# Fitting a nanobody to a charged face of MiaA

A surface that mixes exposed hydrocarbon with charges of both signs poses an awkward problem, because a binder has to cover the greasy parts without stranding polar groups or bringing like charges together. The site considered here, on the tRNA (adenosine(37)-N6)-dimethylallyltransferase MiaA of Gammaproteobacteria, was of that kind, with leucines, alanines and prolines scattered among acidic and basic residues. The binder was a nanobody, whose three variable loops are called CDR1, CDR2 and CDR3. All structures and outcomes below are a computer model's assessment of the interface, and none was measured at the bench.

Target sequence, possibly one domain of the enzyme: PKAIFLMGPTASGKTALAIELRKILPVELISVDSARIYKGMDIGTAKPNAEELLAAPHRLLDIRDPSQAYSAADFRRDALAEMADITAAGRIPLLVGGTMLYFKALLEGLSPLP

Starting nanobody: QVQLQESGGGLVQAGGSLRLSCAASGSIYSIQASGWYRQAPGKEREFVATITSDGRTNYADSVKGRFTISRDNAKNTVYLQMNSLKPEDTAVYYCAVNARLPYNPLRYDVYWGQGTQVTVSS

The two are predicted to dock like this:
Amino acid sequence: PKAIFLMGPTASGKTALAIELRKILPVELISVDSARIYKGMDIGTAKPNAEELLAAPHRLLDIRDPSQAYSAADFRRDALAEMADITAAGRIPLLVGGTMLYFKALLEGLSPLP
Amino acid sequence: QVQLQESGGGLVQAGGSLRLSCAASGSIYSIQASGWYRQAPGKEREFVATITSDGRTNYADSVKGRFTISRDNAKNTVYLQMNSLKPEDTAVYYCAVNARLPYNPLRYDVYWGQGTQVTVSS
């Protein structure tokens, strides 16, 4: 299965680029960001605005209460499940974010060319 | 499933006002964002207004100062107050929500209403 990784620091324009890619490829977006996973942590996290969210939903964004832990292992489990779901629907996972530990956790359990 | 029920459209004279409502029903964990879009005949659907779960709003330039989006979290309802209506506002208005449901707890999906006609006579 194919996957696209769009990696970079917060506020680097990755969300806008991912939205543009969605216009030309059958991609579904998965957020790779240890802060954006949490509900209500919007300041300094550069989460997509409401218009962007309605145009291009992200998986693994705003799904966890800030009082609850979310480890790199939790991310790997959830991301693999979402990638499988997207691939089964005939679309391509587009992983967008800047949390390198999360990308590392994901890649160590994947084939060399995800 | 989420169902969106729109109401409040109709015929109104230029300069008049209408209030659109969009009630979201179903088993919903959370709504991340809601919005109103519109489509006039022969035109592409366009953004009108959005509101986040924490109350931040954004508006298309063409409606700023005239339209107000708001929500009632207890009723899972989003509103669009439209004042100083112009013939150019004539369109089918669509509600959209970005919602997370119990059986898909790791993602939000976008749901659309069926649309409500707003007609502004000159």

Residues are numbered sequentially along each chain, not by an antibody scheme. Each mutant carried two swaps and was compared with the template, meaning the best design up to that point.

## CDR2 and the middle of CDR3

The first mutant changed aspartate 54 to valine and leucine 106 to glycine, and predicted binding became much stronger. The binder's Asp54, in CDR2, had sat near the target's Asp42, whereas valine packed against the target's Lys39 and Asp62 without that like-charge pairing. In CDR3, Leu106 had lain against the target's Leu60, Ile63, Asp78 and Glu82; in a shifted pose, Gly106 instead made a backbone hydrogen bond to the target's Arg59. Relief of repulsion and a closer backbone approach could both have contributed. This mutant became the template.

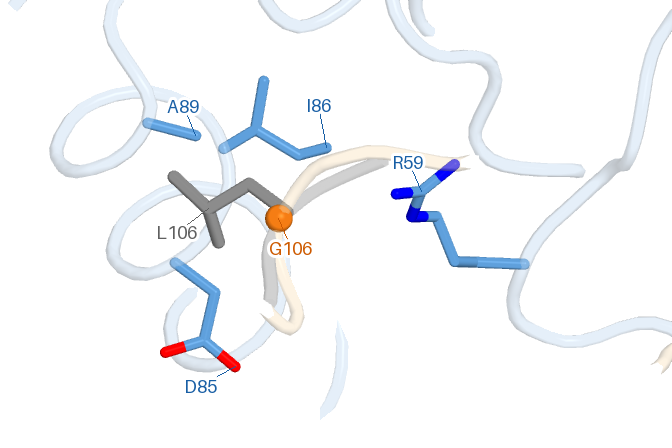
Leucine 106 to glycine near the target's Arg59, Asp85, Ile86 and Ala89, with the old binder laid onto the new pose, the old side chain gray, the new residue orange and the target blue. In every panel, a dashed line is a polar contact in that particular model; the discussion ignores those that don't recur across predictions.

Valine 54 to isoleucine, with arginine 56 to tyrosine, scored far below the template. The binder's Arg56 had formed salt bridges with the target's Asp42 and Asp62. Tyrosine hydrogen-bonded to the target's Asp42 and Gly40 backbone but offered no positive charge, a likely cost beside these acids. Ile54 kept contact with the target's Asp62 and lost Lys39.

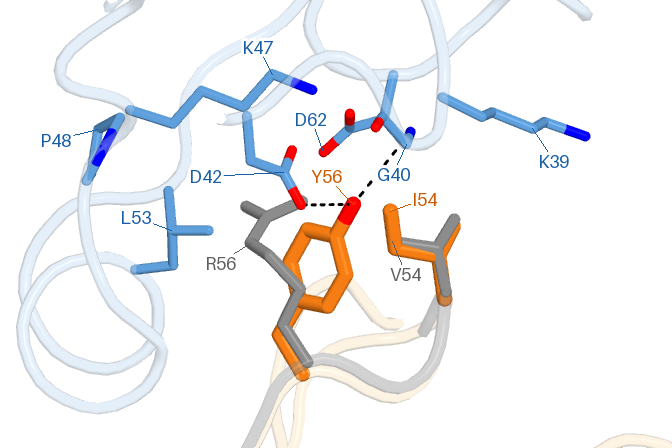
Arginine 56 to tyrosine and valine 54 to isoleucine, with the target's Lys39, Gly40, Asp42 and Asp62.

Swapping threonine 57 to isoleucine and asparagine 104 to glutamine was predicted to be harmless but brought no gain. Either residue at binder position 57 only grazed the target's Ala50, while the longer Gln104 reached the target's Ala89. Both positions seemed peripheral, and the template was kept.

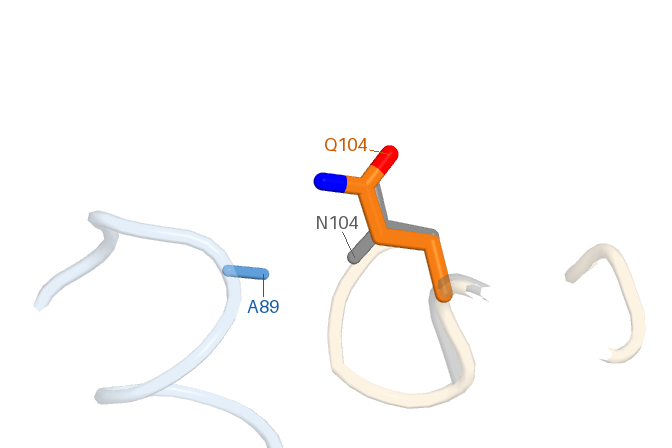
Asparagine 104 to glutamine beside the target's Ala89.

## CDR3 along the target's Arg59

With proline 105 to glycine and tyrosine 108 to phenylalanine, the modelled interface deteriorated sharply. The binder's Pro105 had rested on the target's Asp85, which glycine hardly reached. Tyr108 had packed against the target's Pro57 and Arg59 while its backbone hydrogen-bonded to Arg22 and Glu28; phenylalanine retained only the Pro57 contact. Losing proline's rigidity or tyrosine's hydroxyl may have let the loop slip.

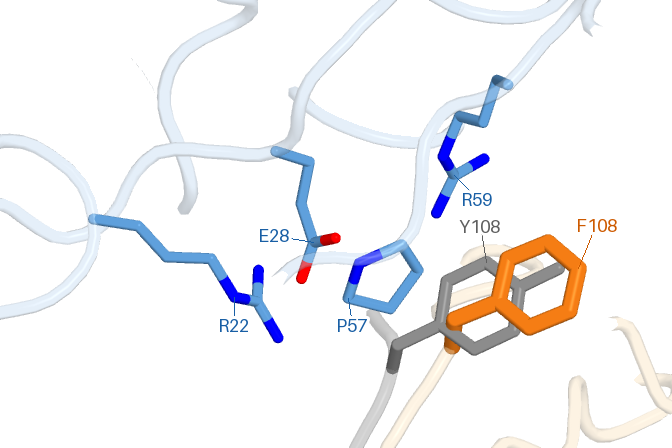
Tyrosine 108 to phenylalanine among the target's Arg22, Glu28, Pro57 and Arg59.

Arginine 107 to asparagine, paired with tyrosine 108 to glutamate, also ranked far lower. The model could not place this nanobody reliably, so no new contacts could be read. The binder's Arg107 had leaned on the target's Arg91 despite their like charges. Any relief from removing it was perhaps outweighed by trading the ring at 108 for an acid near the target's Glu28.

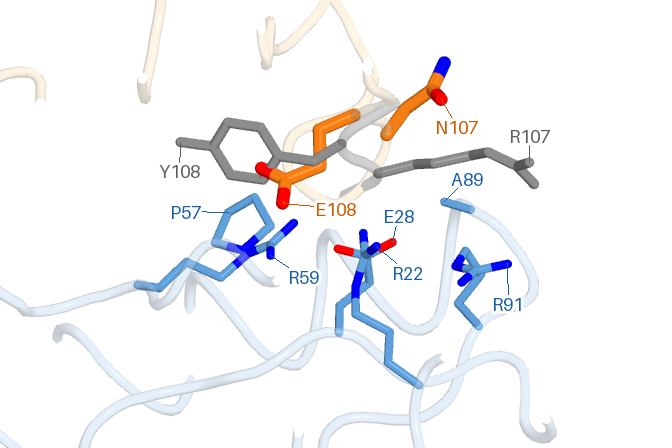
Tyrosine 108 to glutamate and arginine 107 to asparagine, laid onto the template's pose near the target's Glu28, Pro57, Arg59 and Arg91.

Changing glycine 106 to glutamine and arginine 107 to serine made predicted binding much weaker. Gln106 kept the backbone bond to the target's Arg59 and added packing on Asp85 and Ala89, and Ser107 gave up the target's Arg91 for a hydrogen bond to Glu28. However, the binder's Pro105 came off the target's Asp85, and its Tyr108 lost the bond to Arg22. The new contacts apparently came at their neighbours' expense.

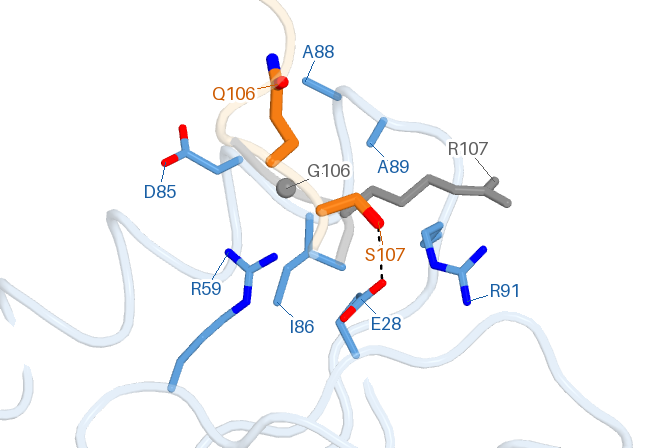
Glycine 106 to glutamine and arginine 107 to serine, with the target's Glu28, Arg59, Asp85, Ala89 and Arg91.

Glutamine 32 to tyrosine together with glycine 106 to valine was predicted to be very harmful, and the binder's placement became uncertain. In CDR1, Gln32 had touched the target's Pro57 and hydrogen-bonded to the His58 backbone. A bulky ring there or a branched side chain at 106 might have obstructed the approach.

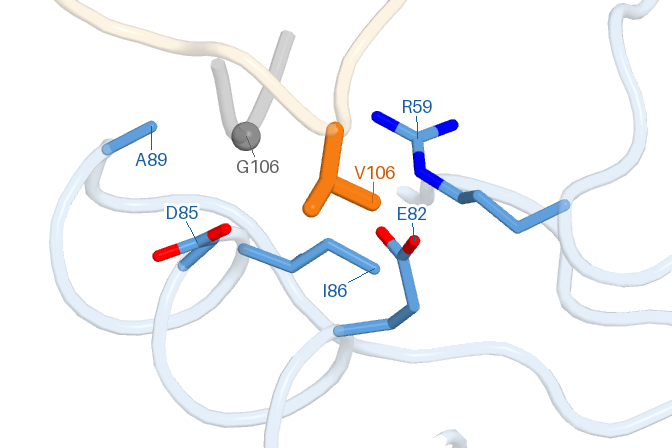
Glycine 106 to valine, laid onto the template's pose by the target's Arg59, Asp85 and Ile86.

## Around the target's Ala50 helix

Asparagine 58 to leucine and valine 110 to glutamine improved the modelled interface. Both original residues had made only glancing contact. The binder's Leu58 now packed on the target's Asn49, while Gln110 hydrogen-bonded to the backbone of the target's Leu54, as did the binder's Asn98. Amide side chains are good partners for exposed backbone at a helix end, though the gain could have come from either swap. Both were carried into the new template.

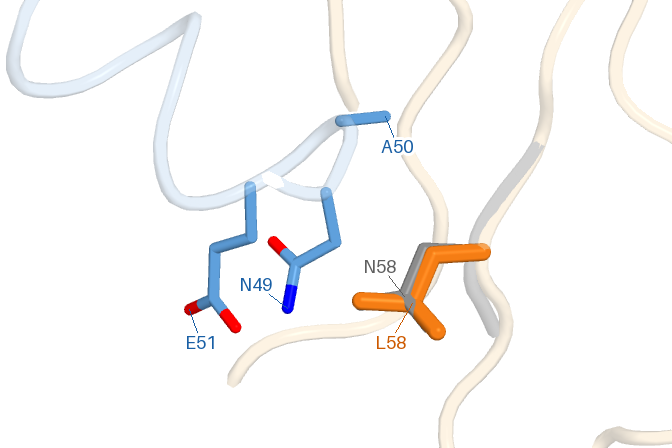
Asparagine 58 to leucine beside the target's Asn49, Ala50 and Glu51.

The mutant with glycine 106 to arginine and tyrosine 108 to phenylalanine scored far below that template and had no dependable binding mode. It put a long cation where the binder's backbone had met the target's Arg59, inviting crowding and repulsion. Phe108 had already appeared in a poorly ranked mutant, so the arginine could not take all the blame.

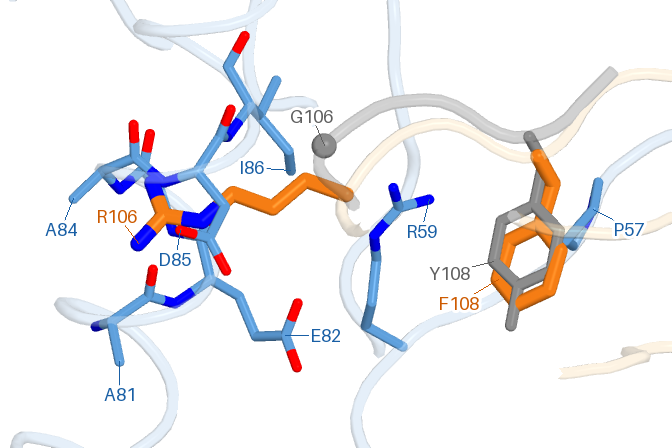
Glycine 106 to arginine and tyrosine 108 to phenylalanine, laid onto the template's pose near the target's Pro57, Arg59, Glu82 and Asp85.

Predicted binding was weaker after threonine 52 to serine and leucine 58 to phenylalanine. Without threonine's methyl group, binder position 52 lost most of its contact with the target's Ala50. Phe58 kept the target's Asn49 and reached Glu51, but the added coverage seemingly did not compensate.

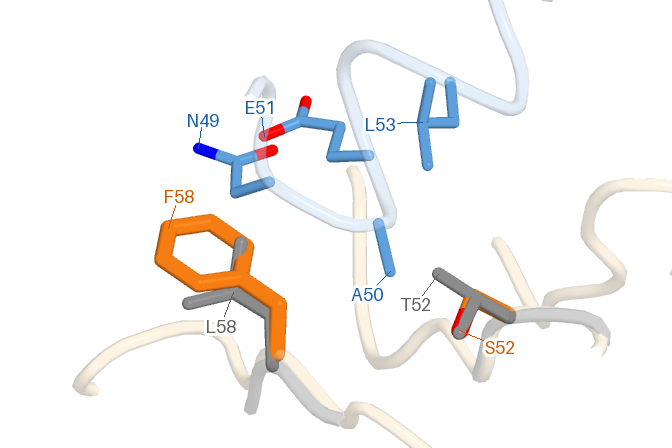
Leucine 58 to phenylalanine and threonine 52 to serine along the target's Asn49, Ala50, Glu51 and Leu53.

Alanine 33 to serine with arginine 56 to histidine ranked far lower. Ser33 preserved alanine's packing on the target's Leu53 and Leu54 and added a hydrogen bond to the Ala50 backbone. His56 hydrogen-bonded to the target's Asp42, but arginine's salt bridges and its bond to the target's Pro48 backbone were gone. Shorter and mostly neutral, histidine was the likelier liability.

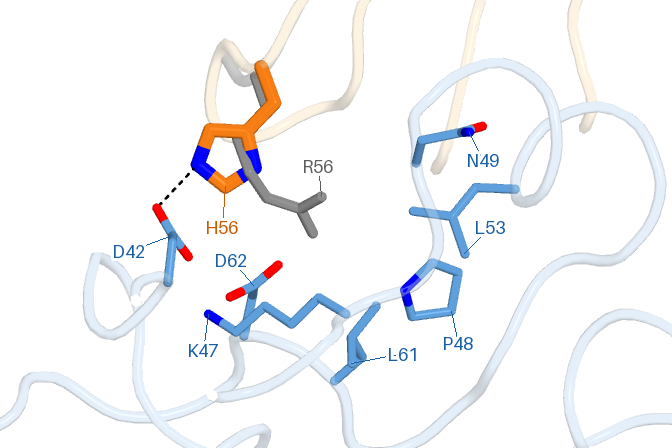
Arginine 56 to histidine near the target's Asp42, Lys47, Pro48 and Asp62.

The modelled interface deteriorated with glutamine 32 to glutamate and valine 54 to asparagine. Glu32 stayed on the target's Pro57 but lost the bond to the His58 backbone, as expected if that bond needed glutamine's amide as a donor. Asn54 added a hydrogen bond to the target's Asp62, which valine had only packed against, yet this did not rescue the pair.

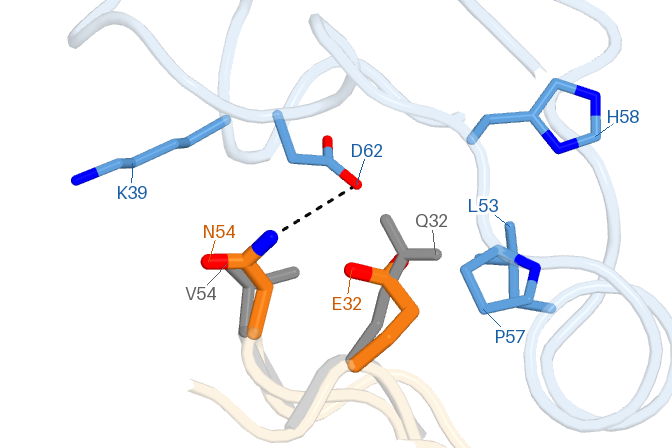
Glutamine 32 to glutamate and valine 54 to asparagine, with the target's Pro57, His58 and Asp62.

## The target's Leu54 and Pro57

Glycine 35 to arginine plus glycine 106 to threonine was predicted to be very harmful, leaving no credible docked arrangement. The binder's Gly35 had lain at the edge of contact with the target's Leu54, an unpromising place for a large charged group. Threonine, like valine before it, placed a branch next to the backbone that had bonded to the target's Arg59.

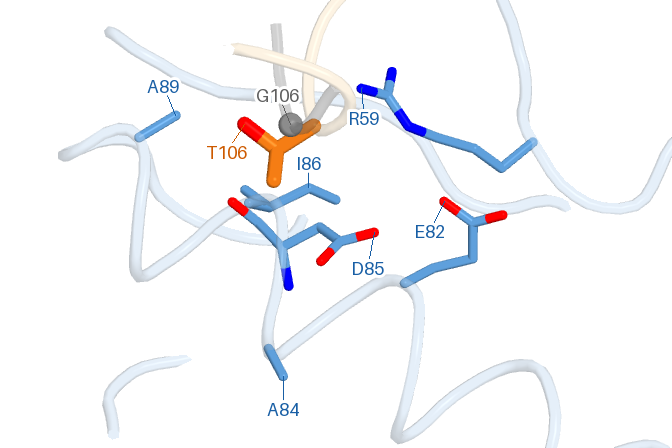
Glycine 106 to threonine, laid onto the template's pose by the target's Arg59, Asp85 and Ile86.

Alanine 96 to valine and proline 105 to isoleucine scored level with the template, which was retained. Val96 packed more fully on the target's Leu54, but the binder's framework Tyr37 lost its contact there. Ile105 sat on the target's Asp85 as proline had, suggesting that a proline ring was not essential at this position.

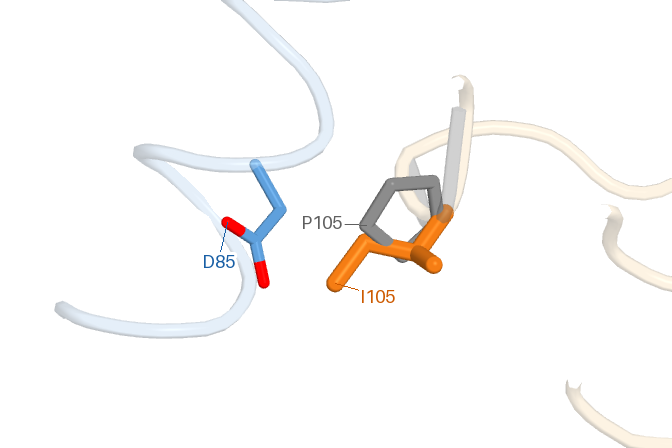
Proline 105 to isoleucine against the target's Asp85.

Asparagine 98 to leucine, combined with glycine 106 to valine, gave much weaker predicted binding and an unresolved pose. The binder's Asn98 had packed on the target's Leu54 and Pro57 and hydrogen-bonded to the Leu54 backbone, a bond that leucine's side chain cannot make. Val106 had now fared badly with different partners, which cast further suspicion on it.

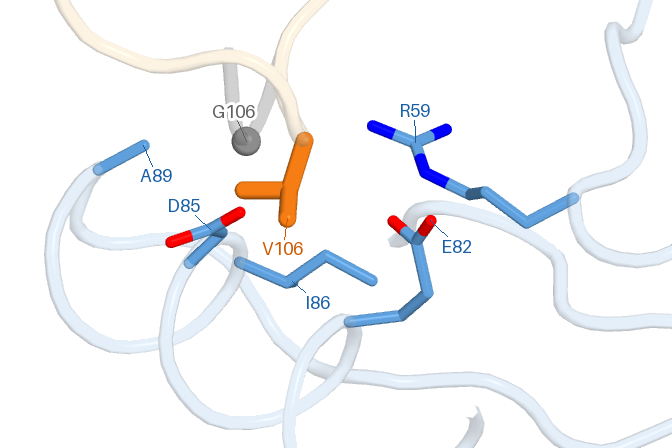
Glycine 106 to valine, laid onto the template's pose near the target's Arg59, Glu82, Asp85 and Ala89.

Glutamine 32 to methionine with threonine 50 to serine ranked higher. Met32 gave up glutamine's hydrogen bond but spread across the target's Leu53, Pro57 and His58, a largely nonpolar patch suited to a flexible hydrophobic chain. Ser50 stayed on the target's Ala50, lost threonine's contact with Glu51, and moved its hydrogen bond from the Glu51 backbone to that of Ala50. The binder's Leu58 and Ala96 also gained packing. Neither swap was tested alone, and both entered the template.

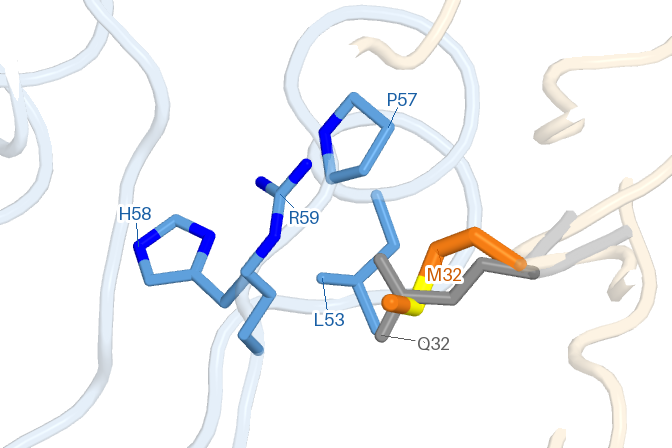
Glutamine 32 to methionine against the target's Leu53, Pro57 and His58.

## The charged flanks

Arginine 56 to asparagine and arginine 107 to glycine scored below this template. Asn56 scarcely reached the target's Asp42 and formed no salt bridge. Gly107 removed the like-charge contact with the target's Arg91, which paired instead with the binder's Asp109. That may have softened the loss at 56, although the binder's Pro105 also left the target's Asp85.

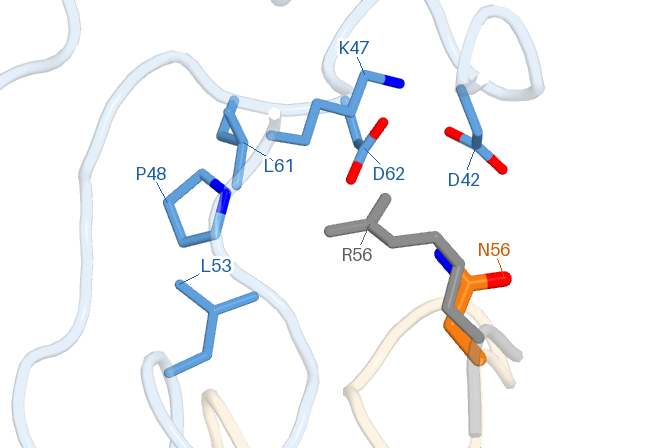
Arginine 56 to asparagine near the target's Asp42, Lys47, Pro48 and Asp62.

With methionine 32 to aspartate and glycine 106 to aspartate, the modelled interface deteriorated severely and no convincing pose remained. Asp32 replaced the hydrophobic cover on the target's Leu53 and Pro57 with a short acid. Asp106 might have complemented the target's Arg59, but it also added bulk and negative charge near Glu82 and Asp85.

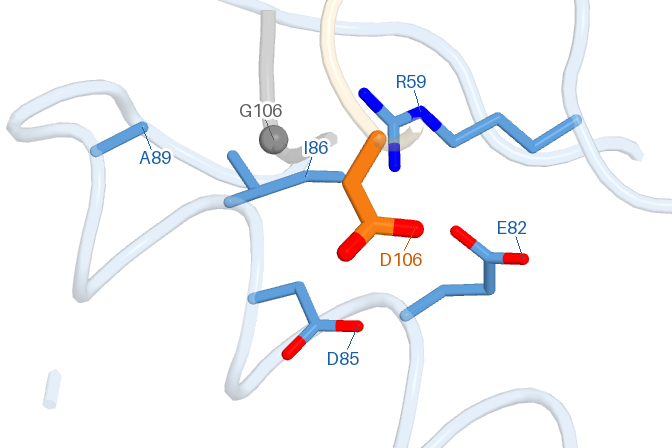
Glycine 106 to aspartate, laid onto the template's pose among the target's Arg59, Glu82 and Asp85.

Serine 34 to leucine with tyrosine 108 to valine ranked far lower. Leu34, like serine, only brushed the target's Leu54. Val108 held on to the target's Pro57 and Glu28 but lost Arg59 and Arg22, probably for want of tyrosine's reach. The binder's Met32 also withdrew from the target's Leu53 and His58.

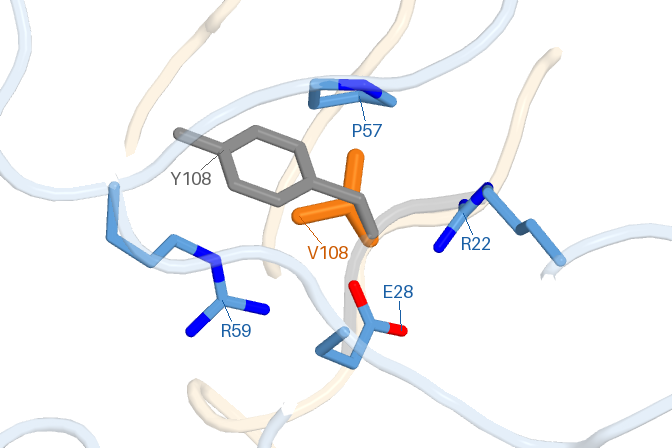
Tyrosine 108 to valine with the target's Arg22, Glu28, Pro57 and Arg59.

## What the site asked of a binder

The best design overall was the mutant that introduced Met32 and Ser50, which also inherited Val54, Leu58, Gly106 and Gln110. It ranked far above the starting nanobody, and its interface was predicted with confidence.

Final nanobody: QVQLQESGGGLVQAGGSLRLSCAASGSIYSIMASGWYRQAPGKEREFVASITSVGRTLYADSVKGRFTISRDNAKNTVYLQMNSLKPEDTAVYYCAVNARLPYNPGRYDQYWGQGTQVTVSS

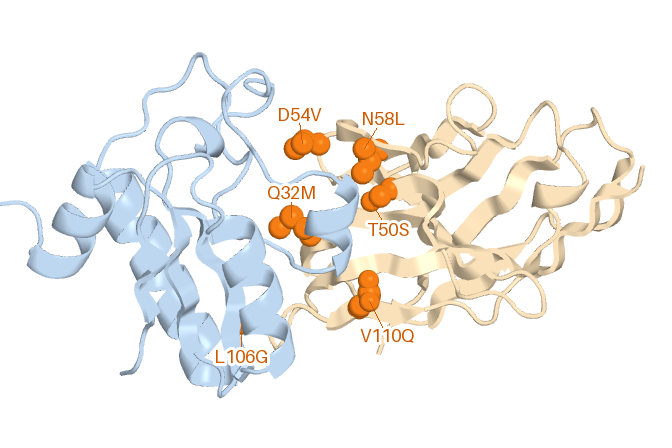
The final complex, with the target pale blue, the binder pale orange and the side chains that differ from the start shown as orange spheres.

Because swaps always came in pairs, the preferences at single positions remained inferences. The predictions favored close, mostly nonpolar cover for the target's Leu53, Leu54 and Pro57, supplied by the binder's Met32, Ala33, Tyr37 and Ala96, with amides at 98 and 110 bonding to the Leu54 backbone. Along the target's Asn49 to Glu51, they favored the binder's framework Phe47, a small hydroxyl at 50, threonine at 52 and leucine at 58. The target's Asp42 and Asp62 were best met by a long cation, the binder's Arg56, with a small neutral valine at 54.

In CDR3, the predictions favored proline or isoleucine at 105 against the target's Asp85, glycine at 106 with its backbone bonded to the target's Arg59, and tyrosine at 108 across the target's Pro57 and Arg59. They argued against adding a side chain at 106, replacing Arg56 or Tyr108, or putting an acid at 32 or 54. Even the binder's Arg107, despite facing a like charge, was never replaced in a mutant that ranked higher. Extra hydrogen bonds or packing gave no predicted benefit in mutants that disturbed these main contacts.